A proline on a loop of the target, a DUF1249 domain-containing protein from Pseudomonadota, stands out at this site, with aromatic and aliphatic side chains of the starting 90-residue minibinder gathered around it. All structures and binding changes described here are computed predictions, not measurements.

Target sequence: MPVSTIGIWYSRPQLNLSIPLTGAFMSSTPLEQLSDCITLAHRRIQSDYADINPVVGVNRQMRSADIPADAITIDCLKTDKRLLLILHDQQPDEVRYQFGYRTEDPGPTFESIDLSALTETVLIDWIVGYFQSGRSS

Starting binder: SRKRRKMIKIIEAMLKEFEELVKNYDGDAKKFKKEFEKIARKYIKKIKKIDPELAEYLENLVDKLLKEGSLAKVPLFEISLENILKELRQ

Predicted complex (target, then binder):
């Protein structure tokens, strides 16, 4: 781990156990927690909202470029609306999010929410609220 | 230390300029990337005078983020700077 002149640890400032063996018993990663929560929200939306069928994608390809982050996309294929969620290893308790369109490059402006606050109910409200907004045009 | 305090002020100013750039985003991604790179290179040059190893790290991160083409990577760079500030303030 490189150490700067000022003593800053900047390649991995906090050790995260990325070894898969230990995760089987005691903990789940932020990505696993969020993915599980999205799965629950998705099931509830399909049960309660006949006209909404969110499509979820997980993209871990940033890691091959040594960027320690993952993206989750939740898409409405009918309208091309997209909820983009980003998890970064150096801020594991936060989710950066953006409401946009799957057909456009995302802009740089993201909101932030605590992972613990991004519950099934909040996800349902976001997805249903966004996917149903602006349909009159 | 004086070097530590100076570094904190440089990174705080850098983040403030990025915040303003993001607030003013008008949908022109090419223009945004050029301004983002200009801001990053300006402050990394100042950082290099204090901590050349940190400057090299940040320069490599900027290069990787710009190569990939997506503006969704801007918060990733900002997160790295925020973590550095957290470490400096301890």
């Amino acid at each position: 781990m490189p150490v700067s002149t000022i003593g800053i640890w900047y390649s991995r400032p906090q050790l995260n156990l990325s070894i898969p063996l230990t995760g089987a018993f005691m903990s789940s990663t932020p990505l696993e927690q969020l993915s599980d929560c999205i799965t629950l929200a998705h099931r509830r939306i399909q049960s309660d909202y006949a006209d909404i069928n969110p499509v979820v994608g997980v993209n871990r390809q940033m890691r091959s470029a040594d960027i320690p982050a993952d993206a989750i996309t939740i898409d409405c294929l009918k309208t091309d609306k997209r909820l983009l969620l980003i998890l970064h290893d150096q801020q594991p308790d936060e989710v950066r999010y953006q409401f946009g369109y799957r057909t456009e490059d995302p802009g740089p402006t993201f909101e932030s929410i605590d992972l613990s606050a991004l519950t099934e109910t909040v996800l349902i409200d976001w997805i249903v609220g966004y996917f149903q907004s602006g349909r009159s045009s | 230390s004086r070097k530590r305090r100076k570094m904190i002020k440089i990174i705080e100013a850098m983040l403030k300029e990025f915040e303003e750039l993001v607030k003013n985003y008008d949908g022109d991604a090419k223009k945004f990337k050029k301004e983002f790179e200009k801001i990053a290179r300006k402050y990394i040059k100042k950082i290099k005078k204090i901590d050349p190893e940190l400057a090299e790290y940040l320069e490599n991160l900027v290069d990787k983020l710009l190569k990939e083409g997506s503006l969704a990577k801007v918060p990733l760079f900002e997160i790295s700077l925020e973590n550095i500030l957290k470490e400096l303030r301890q």

That proline, target Pro108, meets binder Val22, Tyr25, Phe32, Leu71 and Val74. The binder's fourth helix also runs across target Ile67 and Phe110 toward the polar His88, Gln90, Gln91 and Arg96. Every mutation is made in the best binder so far, called the parent sequence.

When Glu53 to Gln and Leu88 to Ser are introduced, the predicted complex is weaker. Neither original residue holds a steady target contact, and the mutant cannot be placed reliably. Losing a leucine may destabilize the binder's fourth helix, but the contacts offer no explanation.

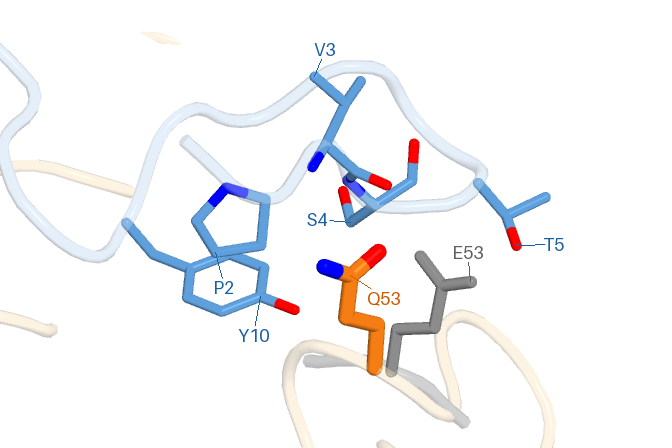
Glu53 to Gln on the earlier pose, near target Val3, Ser4 and Tyr10, with the old side chain gray, the new orange and target residues blue. Each close-up shows one of several predicted models, with close polar atoms joined by dashes; a bond that most other predictions lack is treated as absent in the text.

Set against the parent sequence, the mutant with Asp51 to Tyr and Leu54 to Phe shows superior predicted binding, and both mutations are kept. Tyr51, in a loop, finds no steady partner, while Phe54 on the third helix grazes target Val3 and Ile6. The binder shifts, losing some contacts but bringing its Leu76 against target Met62 and Ile86, so the benefit may be indirect.

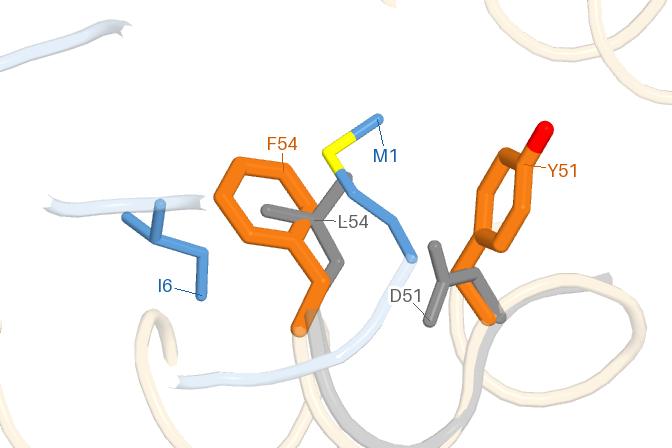
Leu54 to Phe and Asp51 to Tyr on the new pose, with target Met1 and Ile6.

Should the binder carry Tyr51 to Asp and Lys73 to Pro, its affinity is expected to fall. Lys73 rests on target Ile67 in the parent sequence, whereas the mutant has no dependable placement. Proline may disturb the fourth helix, though its effect is not isolated.

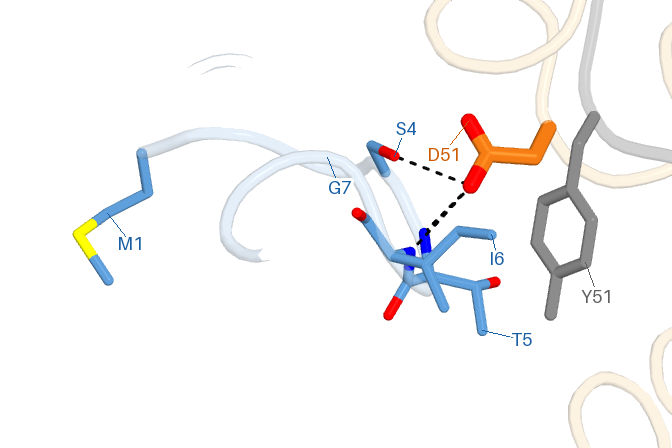
Tyr51 to Asp, with target Met1, Ser4 and Ile6.

With Tyr51 to Ile, the binder is predicted to bind much like the parent sequence, which stays. The pose moves, but neither side chain steadily engages the target.

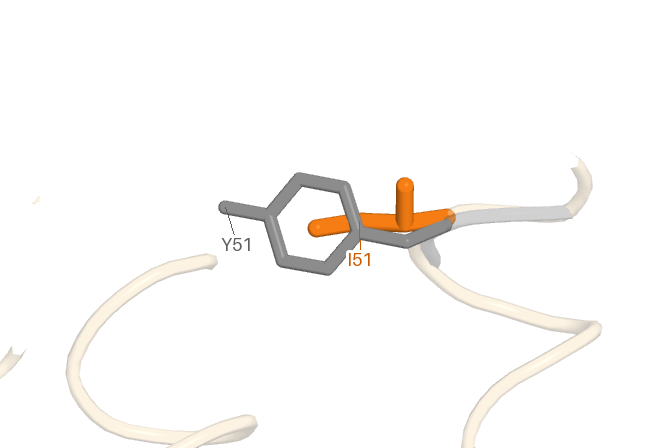
Tyr51 to Ile on the new pose, with no target residue close enough to draw.

In a word, the prediction for Pro75 to Val with Ser80 to Thr is better, and both fourth-helix mutations carry forward. Val75 keeps target Phe110 and trades Pro108 for Arg96, while Thr80 brushes target His88 and Gln90. In the shifted pose, binder Glu82 gains a salt bridge to target Arg96. Replacing proline restores a backbone amide hydrogen and may regularize the helix, but either mutation could be responsible.

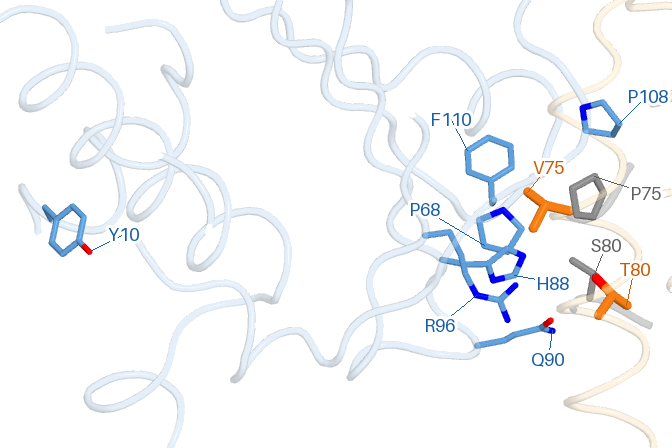
Pro75 to Val and Ser80 to Thr, with target His88, Gln90, Arg96 and Phe110.

Tyr25 to Glu with Glu82 to Trp appears to impair predicted binding severely, leaving no credible pose. The pair removes both an aromatic ring from target Pro108 and a carboxylate that bonds to target Gln91 and Arg96. Either loss could matter.

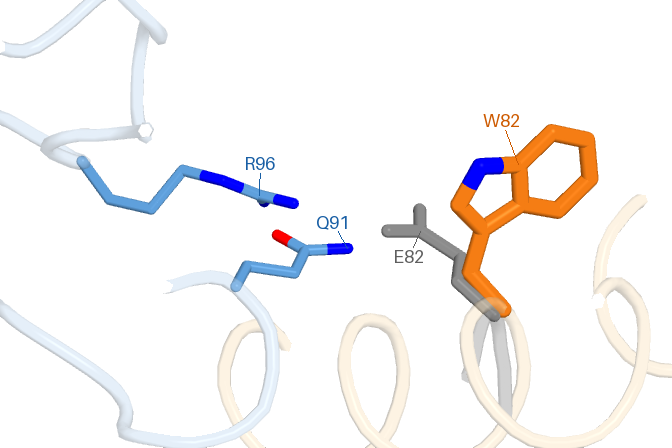
Glu82 to Trp on the earlier pose, with target Gln91 and Arg96.

When Leu71 to Gly is introduced, the modelled complex is tighter, and this mutant becomes the parent sequence. Leucine lies against target Gly107 and Pro108, whereas glycine only skims that loop. Binder Leu65 now reaches target Ile67, and binder Leu76 reaches target Met62. Removing the side chain probably lets this end of the fourth helix settle closer.

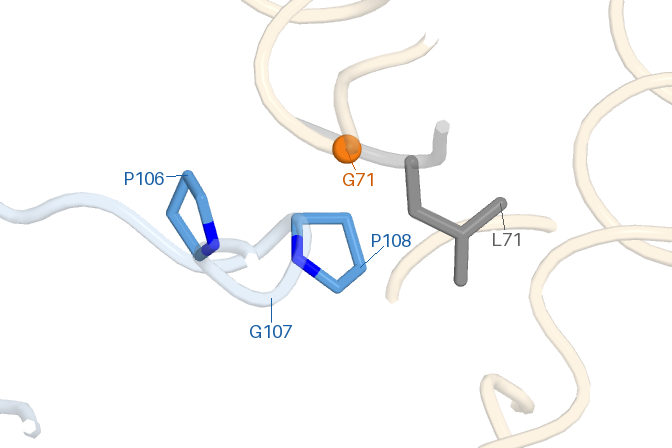
Leu71 to Gly, with target Pro106, Gly107 and Pro108.

Compared with the parent sequence, the mutant with Tyr57 to Trp and Ile79 to Met is far inferior in predicted binding. Trp57 loses tyrosine's light touch on target Gln90. Met79 keeps target His88, Gln91 and Arg96 but also gives up Gln90. It adds a backbone hydrogen bond with Gln91, while binder Glu82 loses its own bond to that residue and sits near the like-charged target Glu94. Branched isoleucine may fit this patch better than flexible methionine.

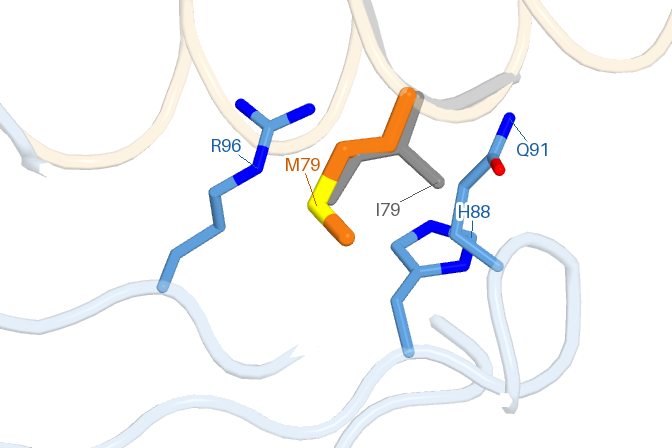
Ile79 to Met on the new pose, with target His88, Gln91 and Arg96.

Should the binder carry Tyr25 to Ile, Leu65 to Tyr and Glu68 to Asn, its computed affinity falls sharply. The original residues touch target Pro108, Ile67 and Ile8, respectively. No trustworthy arrangement emerges for the mutant, so the damage cannot be traced to one position.

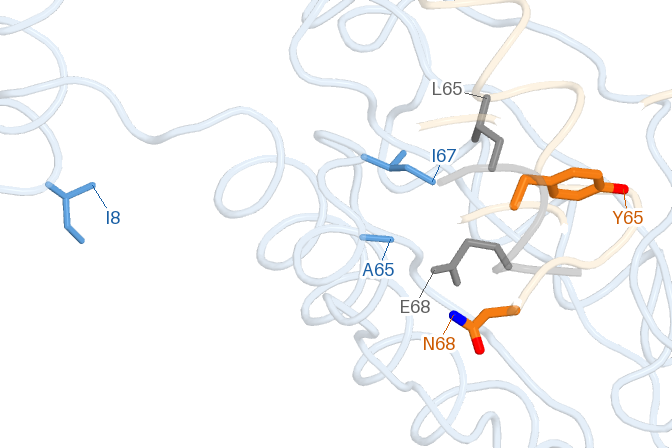
Glu68 to Asn and Leu65 to Tyr, with target Ile8, Ala65 and Ile67.

As for Lys64 to Trp, Gly69 to His and Ala72 to Phe, this mutant is predicted to bind far more loosely. Trp64 exchanges a salt bridge with target Asp66 for contact with Ala65 and Ile67, and His69 has no steady partner. Phe72 reaches beyond target Phe110 to Met62, Leu84 and Ile86, but the binder shifts and its Leu65 and Thr80 lose interactions. The added bulk may cost more than it supplies.

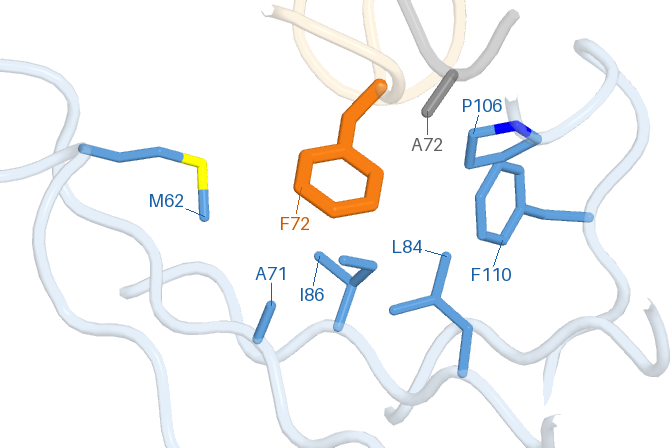
Ala72 to Phe on the new pose, with target Met62, Leu84, Ile86 and Phe110.

For Ala29 to Met, the computed verdict is better, and the mutation is retained. Alanine on the second helix makes no steady target contact, while methionine just reaches target Pro106 and Gly107. It may extend the nonpolar cover over that loop, though so light a touch is thin evidence.

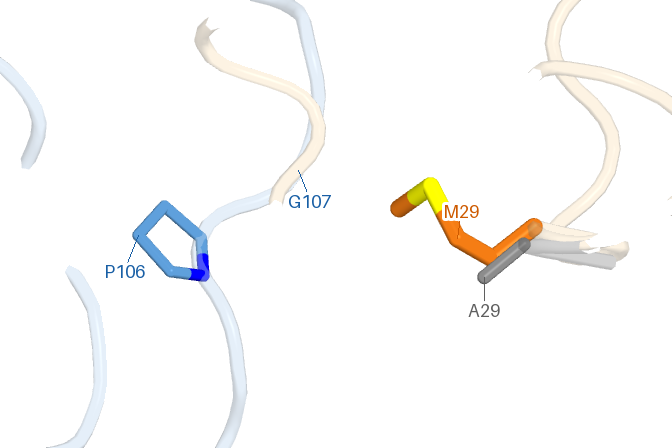
Ala29 to Met, with target Pro106 and Gly107.

Together, Glu68 to Ile, Ala72 to Leu and Glu87 to Gln appear to improve predicted binding, and all join the parent sequence. Ile68 gives target Ile67 a nonpolar neighbor in place of a charged one. Leu72 keeps target Phe110 and adds Ile86, while Gln87 stays off the interface. Better hydrophobic matching is plausible, with leucine perhaps filling space that phenylalanine crowds, but no mutation earns the credit alone.

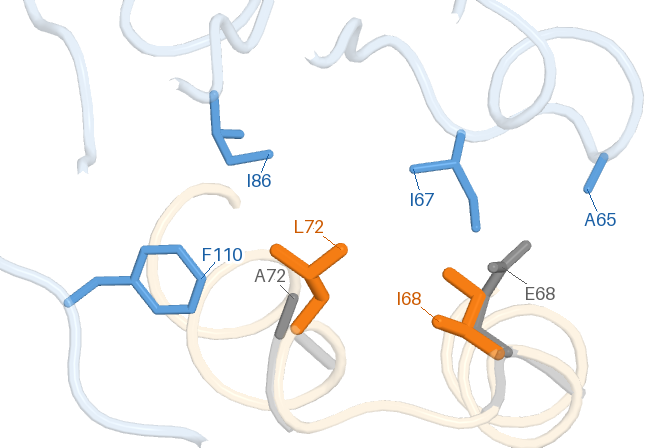
Ala72 to Leu and Glu68 to Ile, with target Ile67, Ile86 and Phe110.

When Arg4 to Asp and Glu35 to Asn are introduced, predicted binding is essentially no different, and neither is kept. These positions, on the first and second helices, lack steady target contacts before and after.

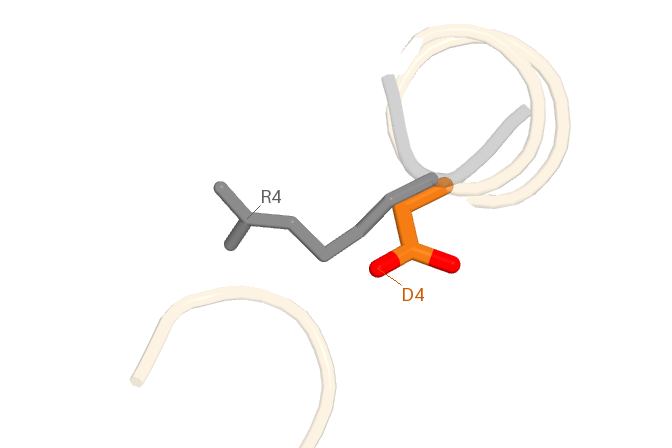
Arg4 to Asp, with no target residue near enough to show.

Set against the parent sequence, the Lys64 to Arg mutant is indistinguishable in predicted binding, so lysine stays. Arginine replaces the salt bridge to target Asp66 with hydrogen bonds to the backbone of Ala65 and Asp66, apparently an even exchange.

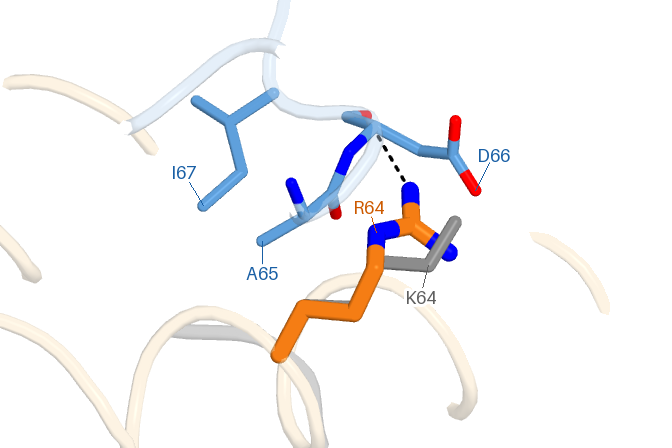
Lys64 to Arg, with target Ala65, Asp66 and Ile67.

Should the binder carry Gly71 to Pro and Thr80 to His, its affinity is expected to drop steeply. Gly71 by now forms a backbone-to-backbone hydrogen bond with target Pro106, which proline, lacking an amide hydrogen, cannot donate. His80 swaps threonine's hydrogen bond to target Gln90 for one to His88. The lost backbone bond is a likely cause, though histidine's bulk may contribute.

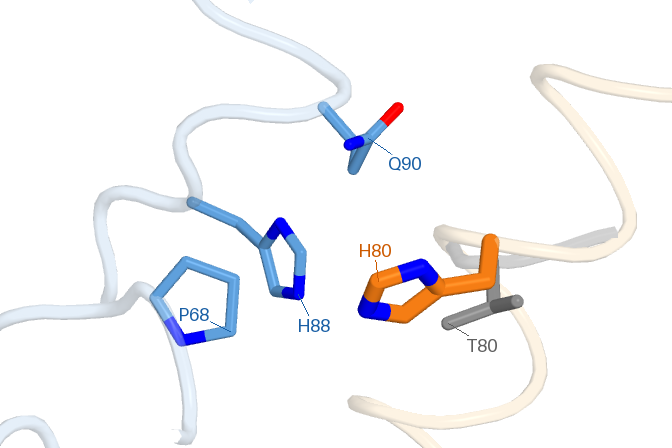
Thr80 to His, with target Pro68, His88 and Gln90.

With Tyr51 to Asp and Phe54 to Leu, the binder is modelled to bind about as well as the parent sequence, which is left unchanged. Asp51 has no steady contact, and Leu54 only grazes target Ser4. Undoing this once favorable pair thus costs little, perhaps because later mutations now hold the pose.

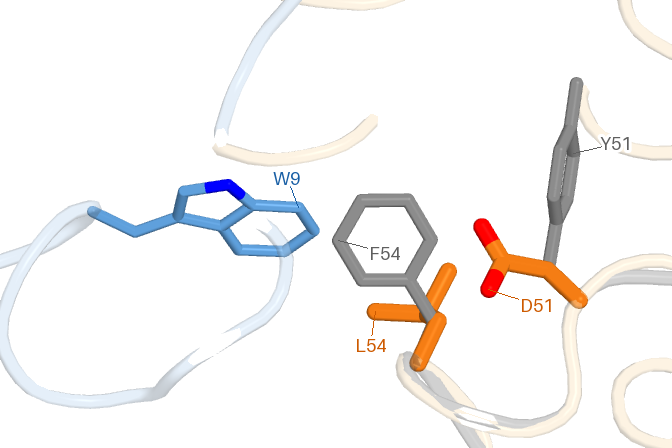
Tyr51 to Asp and Phe54 to Leu on the new pose, with target Trp9.

Summed up briefly, the prediction for Gly71 to Leu, Leu76 to His and Glu82 to His is much worse. Leu71 loses the backbone bond to target Pro106, His76 leaves target Met62 and hydrogen-bonds to His88, and His82 lets go of target Gln91 and Arg96. The binder shifts and its Glu78 picks up Arg96, apparently without making up for the combined losses.

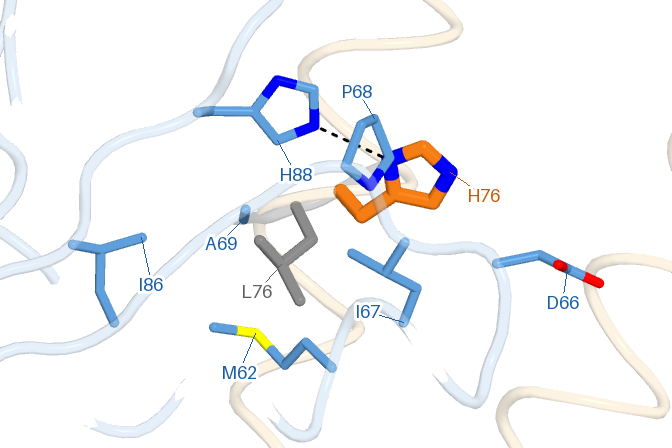
Leu76 to His, with target Met62, Ile67, Pro68 and His88.

Gly69 to Leu with Val75 to Tyr appears to weaken modelled binding greatly, and the mutant's position on the target is uncertain. Tyrosine may be too large for valine's place against target Arg96 and Phe110. Alternatively, the binder loop beside target Asp105 may need glycine's flexibility.

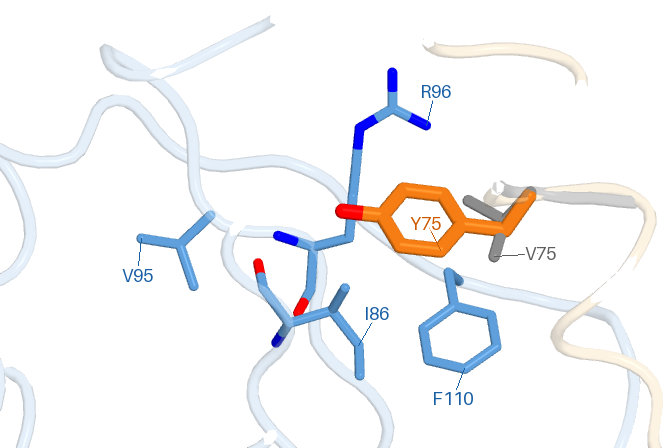
Val75 to Tyr on the earlier pose, with target Ile86, Arg96 and Phe110.

When Val22 to Thr and Glu82 to Gln are introduced, the predicted complex is about as tight, and the parent sequence stands. Threonine, shaped like valine, still lies on target Pro108 and Thr109. Gln82 hydrogen-bonds to target Gln91 and Arg96, suggesting that a neutral polar group can stand in for the salt bridge.

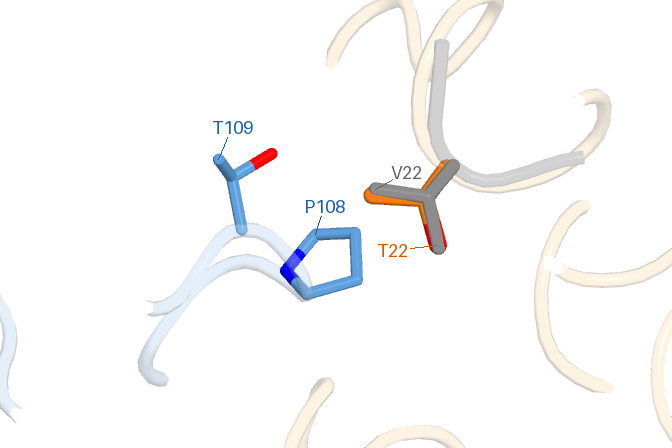
Val22 to Thr, with target Pro108 and Thr109.

The best design overall is predicted to bind far better than the start, with a confidently modelled interface. It carries Ala29 to Met, Asp51 to Tyr, Leu54 to Phe, Glu68 to Ile, Leu71 to Gly, Ala72 to Leu, Pro75 to Val, Ser80 to Thr and Glu87 to Gln.

Final binder: SRKRRKMIKIIEAMLKEFEELVKNYDGDMKKFKKEFEKIARKYIKKIKKIYPEFAEYLENLVDKLLKIGSGLKVVLFEITLENILKQLRQ

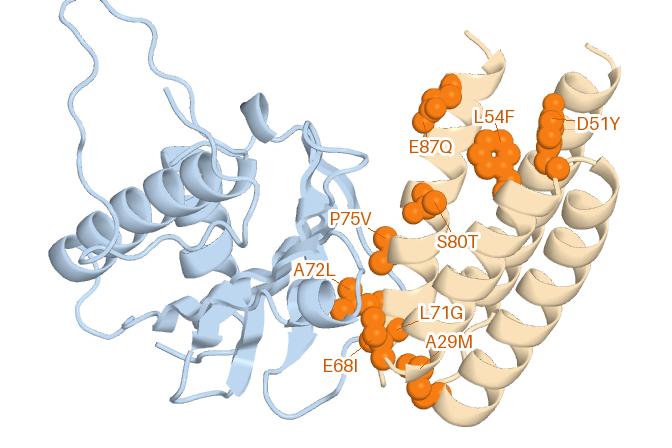
The final complex, with the target pale blue, the binder pale orange and side chains that differ from the start as orange spheres.

The predictions favor a binder that surrounds target Pro108 with Val22 (or threonine), Tyr25 and Phe32, sets Met29 beside the same loop, and offers the backbone of Gly71 to target Pro106. Only the gains from Gly71 and Met29 are shown by single mutations. Medium-sized aliphatic side chains suit the hydrophobic center: Leu65 and Ile68 on target Ile67, Leu72 on target Ile86 and Phe110, Val75 on target Phe110 and Arg96, and Leu76 on target Met62.

On the polar patches, the predictions favor Ile79 lying across target His88 and its neighbors, hydroxyls from Tyr57 and Thr80 for target Gln90, glutamate or glutamine at binder position 82 for target Gln91 and Arg96, and lysine or arginine at 64 for target Asp66. They disfavor binders with aromatic bulk at 64, 65, 72, 75 or 82, histidine at 76 or 80, proline at 71 or 73, methionine at 79, or a replacement for Tyr25, although each of these warnings comes from mutations made in combination.